A site made largely of β-strands poses a mixed chemical problem for an antibody, because backbone groups that seek hydrogen-bonding partners lie beside nonpolar, aromatic and charged side chains. The site considered here, on a DUF2835 domain-containing protein from Halomonas, combined such strands with adjoining loops. All structures and outcomes were computed, and no affinity was measured.

The target had this sequence: MHSIDVILHLSVTECLAYYEGRYDNVRARSVDGRWVVFPAHAVQRVVGHEGVHGVFRITFTDQGRFHHIVPLNRY

The starting antibody Fv, numbered sequentially along each chain, was: VH: QVQLKQSGPGLVQPGGSLSITCTVSGFSIELQFFHWVRQSPGKGLEWLGVIRLYDLTRYNTPFTSRLSINKDNSKSQVFFKMNSLQSNDTAIYYCAREQSPNSSALGYWGQGTLVTVSA VL: DIQMTQSPVILSVSPGERVSFSCRASQSIGNFLHWYQQRTNGSPRLLIKYASTLESGIPSRFSGSGSGTDFTLSINSVESEDIADYYCQQSYELPWTFGAGTKLELK

Computed backbone of the complex, before any changes:
């Protein structure tokens, strides 16, 4: 299991584009500036009334497959 | 709607210090990455550094000993400080913001601050 | 550091002509290439992000193409308001680097 902390700052409209299947993946920045790609459906687990805004911990399997996303800070 | 407004132009003596404040309006700065870029006739556009979440900074190697970038999230301000200026530091200094955490293009720029280092 | 090389230094064209700006990276940068316009006494303005994506509010006469090391910005019908300097910039790795620019002028 590997984890990386990413920043998500997506409006409701941007979240809807992922929810409606326009994109399979989300590309987000880690807090230290690296790019991280994970399945777009993970956003649904953390979306709020005004979209998603905060720092989230993403966990991947040792094979690099998405496993889990949890909020660390919401803004 | 996002606007970056920089403090005014400066005249600096050789060996002196430069401080520029970039004031952000329209949005909170906590999740955003702010860069400083300068522009001079000799070197064109030159990237100086970035400040990220948790005040994590990276500086271009030639400036690491004399550059400091800080921010105050509650005031929506980003601060640039550089020491030991010489004549070749004469340039227009810009603050710039990445478009979003999901897009690293520099979508927002301040108006620039002309800094002249007197001979 | 990744060197960004722009050519030509100056483009002189008549209104309505198509122009192309070249940018070459010293190593592959994928599509992490952005184009900026800078008018006299102005700040840089983002035109194209990620090689080919037009920024919101930018006229459709602007377009971008390329990947890896060779990139092109095009204006399909130059207007007088397009007179400016044009810069490419890579965001593939730190330090971020800019090309030296191409000046567009009317004649």
């Amino acid at each position: 299991m590997h984890s990386i902390d990413v920043i998500l700052h997506l409006s409701v409209t941007e979240c809807l584009a992922y929810y409606e299947g326009r994109y399979d993946n989300v590309r987000a920045r880690s807090v230290d500036g690296r790019w991280v790609v994970f399945p777009a459906h993970a956003v649904q687990r953390v979306v709020g009334h005004e979209g998603v805004h905060g720092v989230f911990r993403i966990t991947f399997t040792d094979q690099g497959r998405f496993h889990h996303i949890v909020p660390l800070n919401r803004y | 709607q996002v606007q970056l407004k920089q403090s005014g132009p400066g005249l600096v003596q050789p060996g002196g210090s430069l401080s520029i404040t970039c004031t952000v309006s329209g949005f909170s700065i906590e999740l955003q990455f702010f860069h400083w870029v300068r522009q001079s006739p000799g070197k064109g556009l030159e990237w100086l550094g970035v400040i990220r979440l948790y005040d994590l900074t990276r500086y271009n190697t030639p400036f690491t000993s004399r550059l400091s970038i800080n921010k105050d999230n509650s005031k929506s301000q980003v601060f640039f400080k550089m020491n030991s200026l010489q004549s070749n530091d004469t340039a227009i200094y810009y603050c710039a913001r990445e478009q979003s955490p999901n897009s690293s293009a520099l979508g927002y720029w301040g108006q620039g601050t002309l800094v002249t280092v007197s001979a | 550091d990744i060197q960004m090389t722009q050519s030509p230094v100056i483009l002189s064209v008549s209104p309505g002509e198509r122009v192309s700006f070249s940018c070459r990276a010293s190593q592959s940068i994928g599509n992490f290439l952005h184009w900026y316009q800078q008018r006299t006494n102005g700040s840089p303005r983002l035109l194209i992000k990620y090689a080919s994506t037009l920024e919101s509010g930018i006229p459709s006469r602007f377009s971008g193409s390329g990947s890896g090391t060779d990139f092109t910005l095009s204006i399909n019908s130059v207007e007088s308001e397009d007179i400016a300097d044009y810069y490419c910039q890579q965001s593939y790795e730190l330090p971020w680097t800019f090309g030296a620019g191409t000046k567009l002028e009317l004649k």

In the starting model, heavy CDR-H1 lay against target I7, H9, R29 and Y75, while CDR-H2 covered target V31, D32 and G33. CDR-H3 reached target I7, H9, R27 and W35, and its E98 formed a salt bridge with target R29. Light F32 rested on target R27 and W35. Each mutant was compared with its parent, the best design up to that point, beginning with this Fv.

Heavy N102D was predicted to impair binding. The parent's asparagine, in CDR-H3, hydrogen-bonded to the backbone of target R27, whereas the mutant could not be placed reliably on the target. Aspartate has nearly the same shape but cannot donate a hydrogen bond, which may have been the missing property.

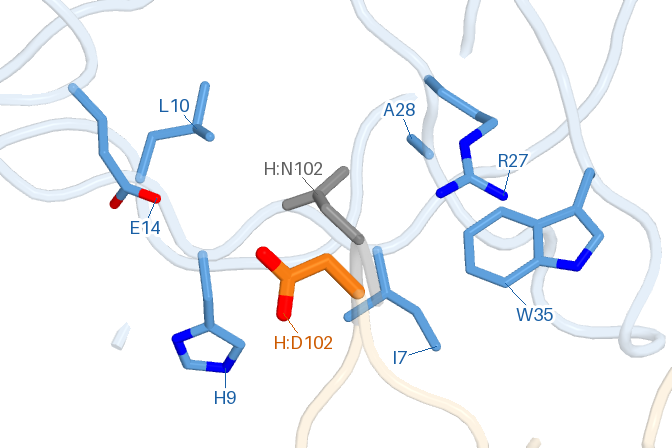
Heavy N102D near target H9, R27 and A28, with the old side chain in gray, the new one in orange and target residues in blue. Throughout, dashed lines are the polar contacts of just the one model drawn; the text goes by what most predictions agree on, which may be fewer bonds.

With heavy S104Y, the modelled interaction became weaker. The small CDR-H3 serine had sat against target W35, and no dependable arrangement of the complex emerged with tyrosine. Although aromatic rings can stack on tryptophan, there may have been too little room for one here.

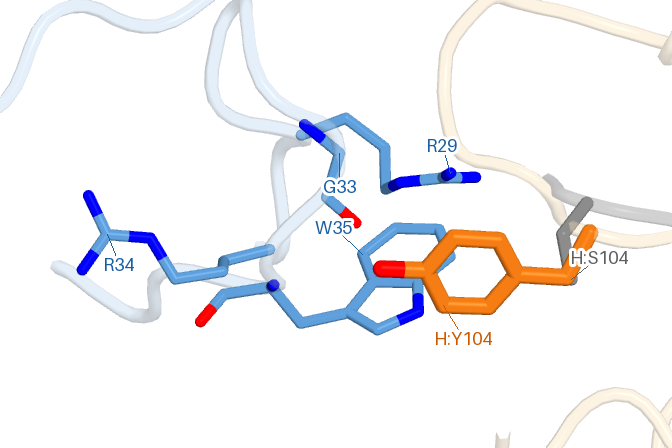
Heavy S104Y, overlaid on the parent's pose, near target R29 and W35.

Heavy S104F also lowered predicted binding. The serine's contact with target W35 again gave way to an uncertain model. Since phenylalanine lacks tyrosine's hydroxyl, the bulky ring they share was the likelier difficulty.

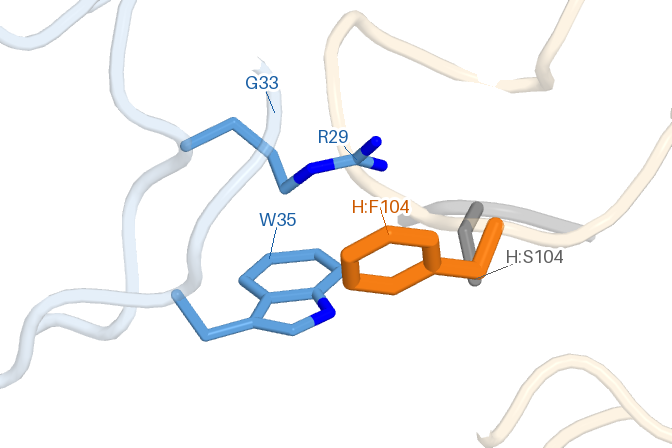
Heavy S104F, overlaid on the parent's pose, near target G33 and W35.

The heavy N102Y substitution weakened the computed interaction. It exchanged the amide bonded to the backbone of target R27 for a large, rigid ring, and the binding geometry was left unresolved. Tyrosine's hydroxyl lies much farther from the main chain and was probably a poor substitute.

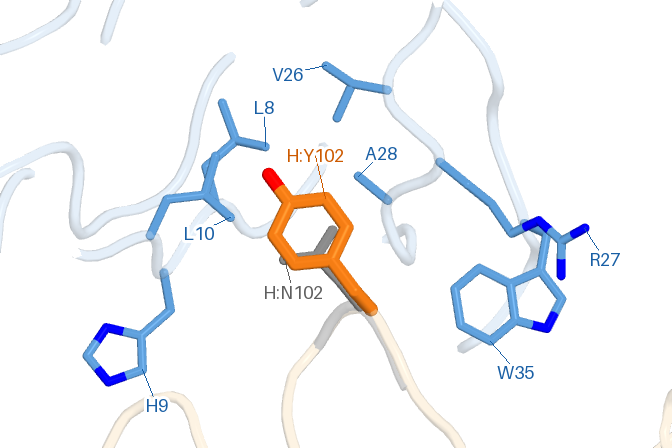
Heavy N102Y, overlaid on the parent's pose, near target H9, L10 and R27.

In CDR-H1, heavy F33R was expected to impair binding. Phenylalanine had lain across target I7 and R29, but the arginine mutant found no convincing fit. It plausibly sacrificed nonpolar contact with the isoleucine while bringing positive charge toward the target arginine.

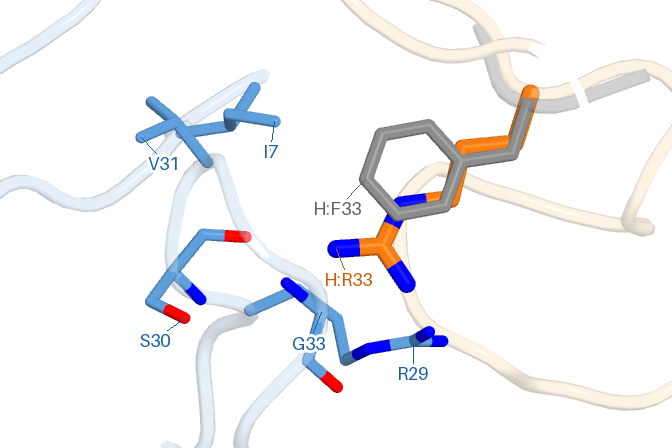
Heavy F33R, overlaid on the parent's pose, near target I7 and R29.

Predicted binding fell with heavy S103K. This CDR-H3 serine only grazed target W35, and the lysine mutant had no trustworthy placement. So marginal an original contact did not explain the loss.

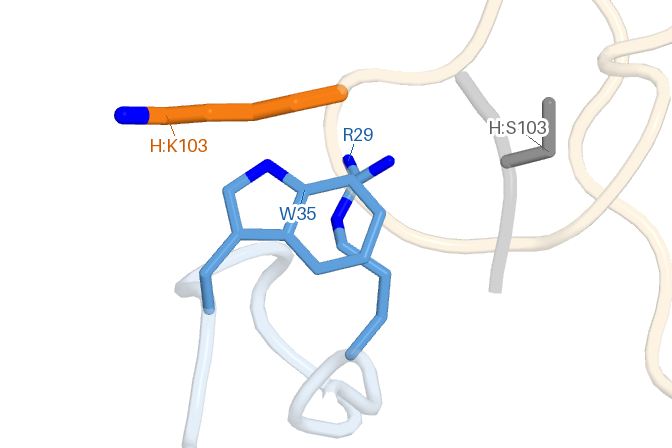
Heavy S103K, overlaid on the parent's pose, near target R29 and W35.

Light Y50R, in CDR-L2, gave a weaker modelled interaction. The tyrosine had made only glancing contact with target R27 and W35, yet its replacement left the orientation of the Fv in doubt. Repulsion between the new arginine and target R27 may have contributed.

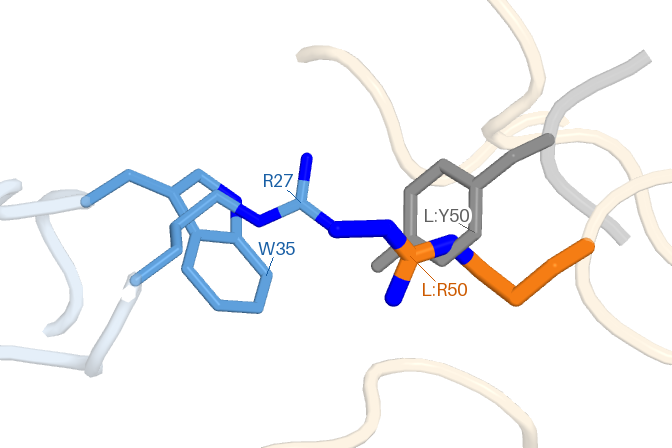
Light Y50R beside target R27 and W35.

Heavy Y54F was predicted to impair binding. The CDR-H2 tyrosine rested on target V31, and with phenylalanine no reliable complex was obtained. Only a hydroxyl had been removed, and the nonpolar contact with valine did not reveal why that mattered.

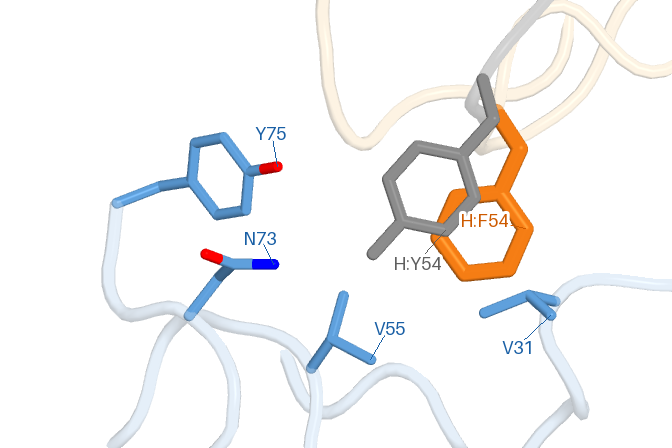
Heavy Y54F, overlaid on the parent's pose, near target V31, N73 and Y75.

The computed interaction likewise weakened with heavy Y54W. Tryptophan offered target V31 a broader ring than tyrosine had, but its position could not be established. Together with the phenylalanine result, this suggested that aromatic character alone was insufficient.

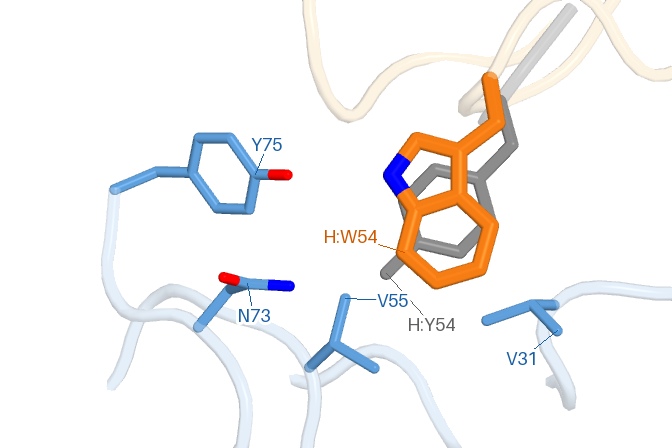
Heavy Y54W, overlaid on the parent's pose, near target V31, N73 and Y75.

For light F32Y, the prediction was weaker binding. The CDR-L1 phenylalanine lay against target R27 and W35, and adding a hydroxyl left no well-defined binding mode. The polar group may have been crowded or buried without a partner, although the contacts did not settle this.

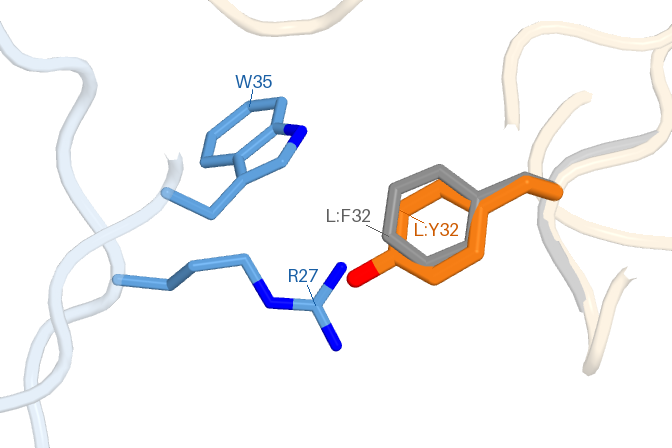
Light F32Y, overlaid on the parent's pose, near target R27 and W35.

Heavy N102L reduced the modelled strength of binding. Leucine resembles asparagine in size, but its side chain cannot hydrogen-bond to the backbone of target R27, and the mutant was not placed with any certainty. Filling the space was apparently not enough.

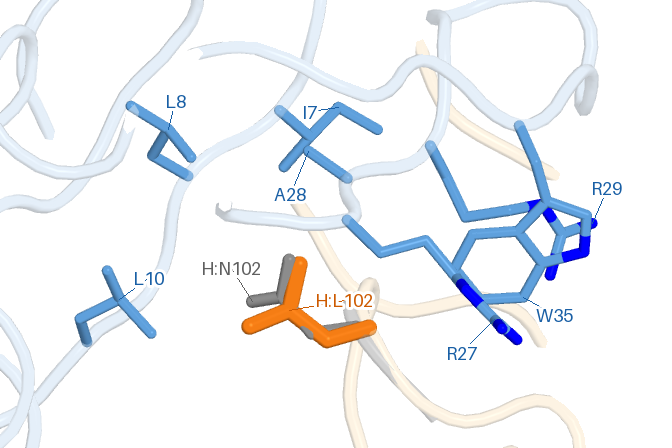
Heavy N102L, overlaid on the parent's pose, near target I7, L10 and R27.

The modelled interaction got weaker with heavy L56Y. Leucine in CDR-H2 had leaned on target D32, while the tyrosine mutant yielded only a doubtful complex. A longer, stiffer side chain may have fitted poorly against this loop.

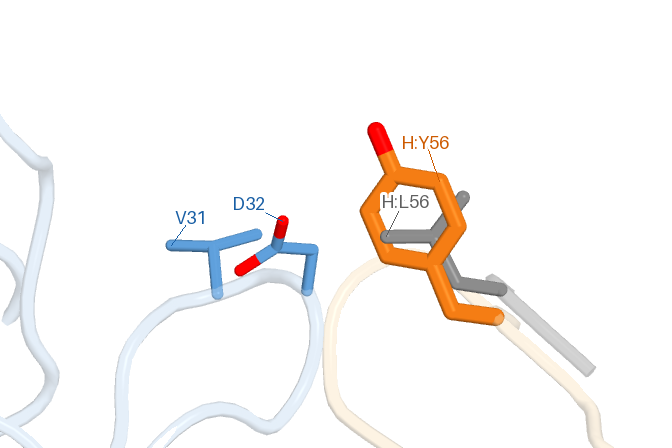
Heavy L56Y beside target V31 and D32.

Heavy N102Q was predicted to improve binding. Where asparagine had bonded to the backbone of target R27, glutamine hydrogen-bonded to the backbone of target I7 and H9 and lay against target L10. The extra methylene apparently let the amide reach a different strand while retaining its ability to both donate and accept hydrogen bonds. This mutant became the parent.

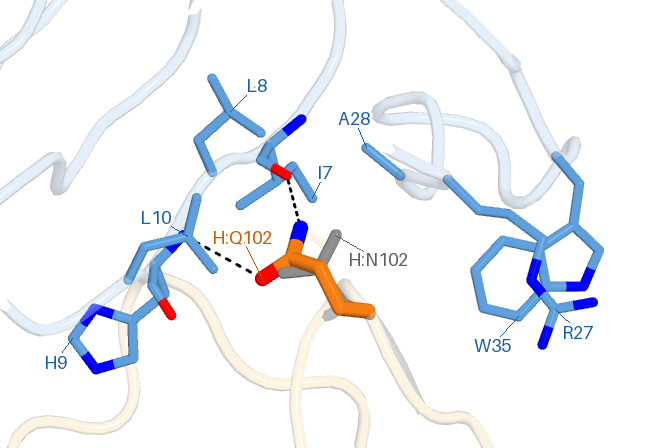
Heavy N102Q among target I7, H9, L10 and R27.

On the new parent, light Y50R made the modelled interaction much weaker. The tyrosine now rested properly on target R27, and arginine again left the complex without a credible geometry. Losing that ring contact and placing like charges together could both have contributed.

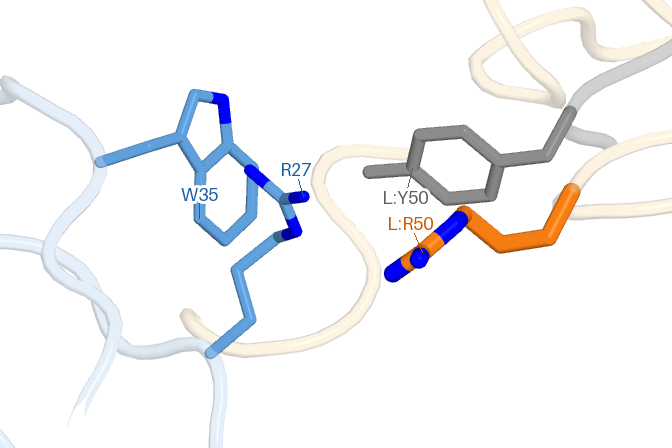
Light Y50R near target R27 and W35.

Light Y50Q impaired predicted binding. Glutamine merely brushed target R27, on which the tyrosine had rested, and heavy L31 lost its contact with target H9. Because a neutral replacement also fell short, charge repulsion could not be the whole explanation at this position, and the tyrosine ring itself appeared useful.

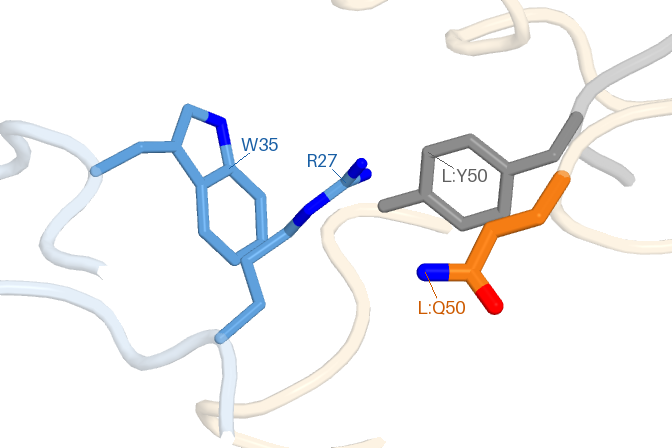
Light Y50Q near target R27 and W35.

Heavy Q102V caused a large drop in predicted binding. Glutamine had engaged the backbone of target I7 and H9 and touched target L10, whereas the valine mutant could not be positioned reliably. Short, branched and nonpolar, valine lacked both the reach and the amide that this site seemed to require.

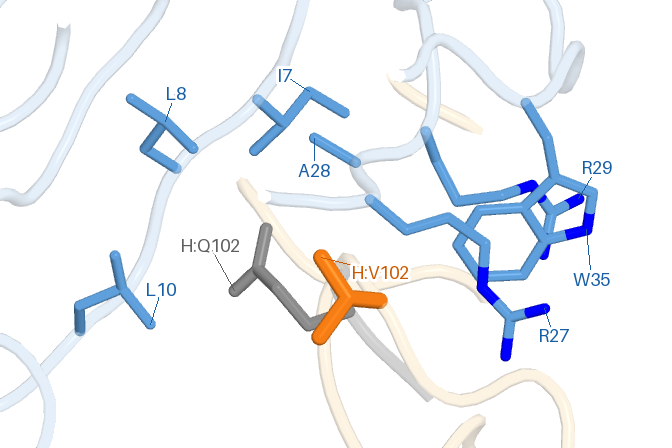
Heavy Q102V, overlaid on the parent's pose, near target I7, L8 and L10.

With heavy S104D, the modelled interaction became stronger. Aspartate stayed against target W35, as serine had, and light Y50 gained a hydrogen bond to target R27. Unlike the aromatic rings tried on the starting design, this compact side chain was accommodated. Its charge may have suited the arginine-bearing surface, although it formed no salt bridge. The substitution was carried forward with heavy N102Q.

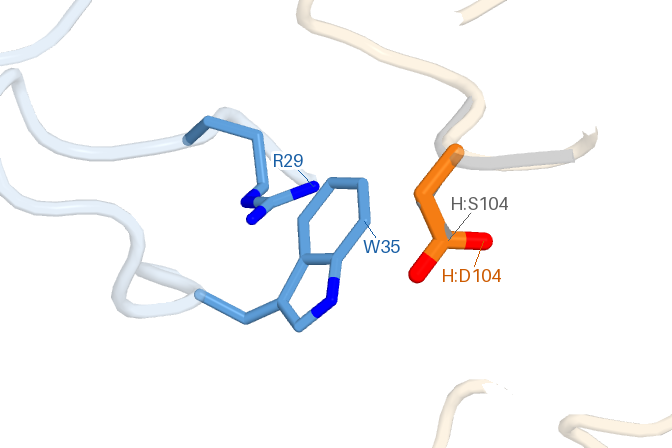
Heavy S104D beside target R29 and W35.

Heavy R52Y, in CDR-H2, improved predicted binding. Arginine had hydrogen-bonded to the backbone of target D32 and contacted target D32 and G33, but it also held a positive charge close to target R29. Tyrosine gave up the hydrogen bond, kept the packing and removed the like-charge pairing. In addition, heavy L53 gained a main-chain hydrogen bond with target V31, and heavy D104 gained a hydrogen bond to target W35. Relief of repulsion may have let the loops settle more favorably, and the substitution was retained.

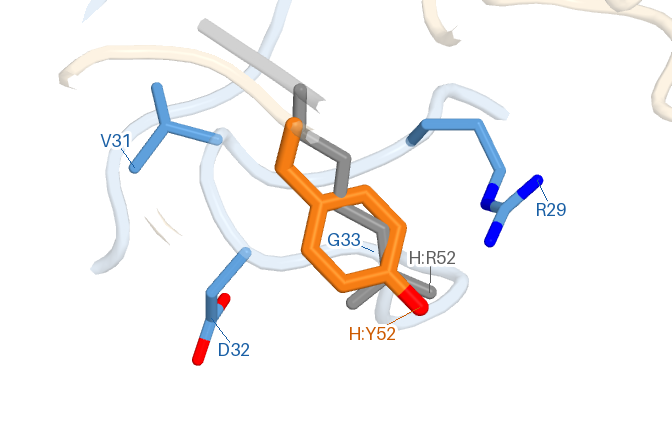
Heavy R52Y beside target R29, V31, D32 and G33.

The best design overall therefore carried heavy R52Y+N102Q+S104D, with the light chain unchanged. Its predicted binding was much stronger than that of the starting Fv, and its modelled interface was well defined.

Its sequence was: VH: QVQLKQSGPGLVQPGGSLSITCTVSGFSIELQFFHWVRQSPGKGLEWLGVIYLYDLTRYNTPFTSRLSINKDNSKSQVFFKMNSLQSNDTAIYYCAREQSPQSDALGYWGQGTLVTVSA VL: DIQMTQSPVILSVSPGERVSFSCRASQSIGNFLHWYQQRTNGSPRLLIKYASTLESGIPSRFSGSGSGTDFTLSINSVESEDIADYYCQQSYELPWTFGAGTKLELK

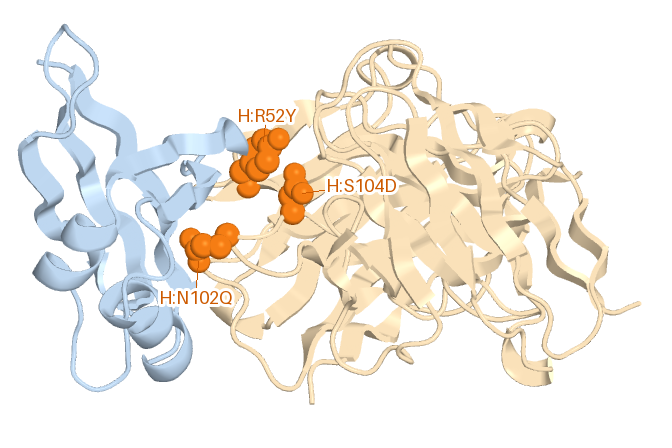
The final complex, with the target in pale blue, the Fv in pale orange and the side chains that differ from the start as orange spheres.

Taken together, the predictions favored a binder that combined backbone hydrogen bonds with closely fitted side chains. At heavy 102 they favored a neutral amide long enough to reach the backbone of target I7 and H9. At heavy 104 they favored a small polar residue beside target W35, with aspartate the best of those tried. Target R29 was best met by the acidic heavy E98, which was never varied, together with uncharged rings at heavy F33 and Y52. Target R27 was best matched by the aromatic light F32 and Y50, while heavy Y54 and L56 were preferred over their replacements on the loop bearing target V31 and D32. Heavy E30, L31, L53 and P101 supplied further, untested contacts around target I7, V31 and Y75.

The predictions disfavored positive charge near target R27 and R29, lysine at heavy 103, bulky rings at heavy 56, 102 and 104, and acidic or nonpolar side chains at heavy 102. Even adding a hydroxyl at light 32 or removing one at heavy 54 was unfavorable in the models, so aromatic residues could not be treated as interchangeable on this surface.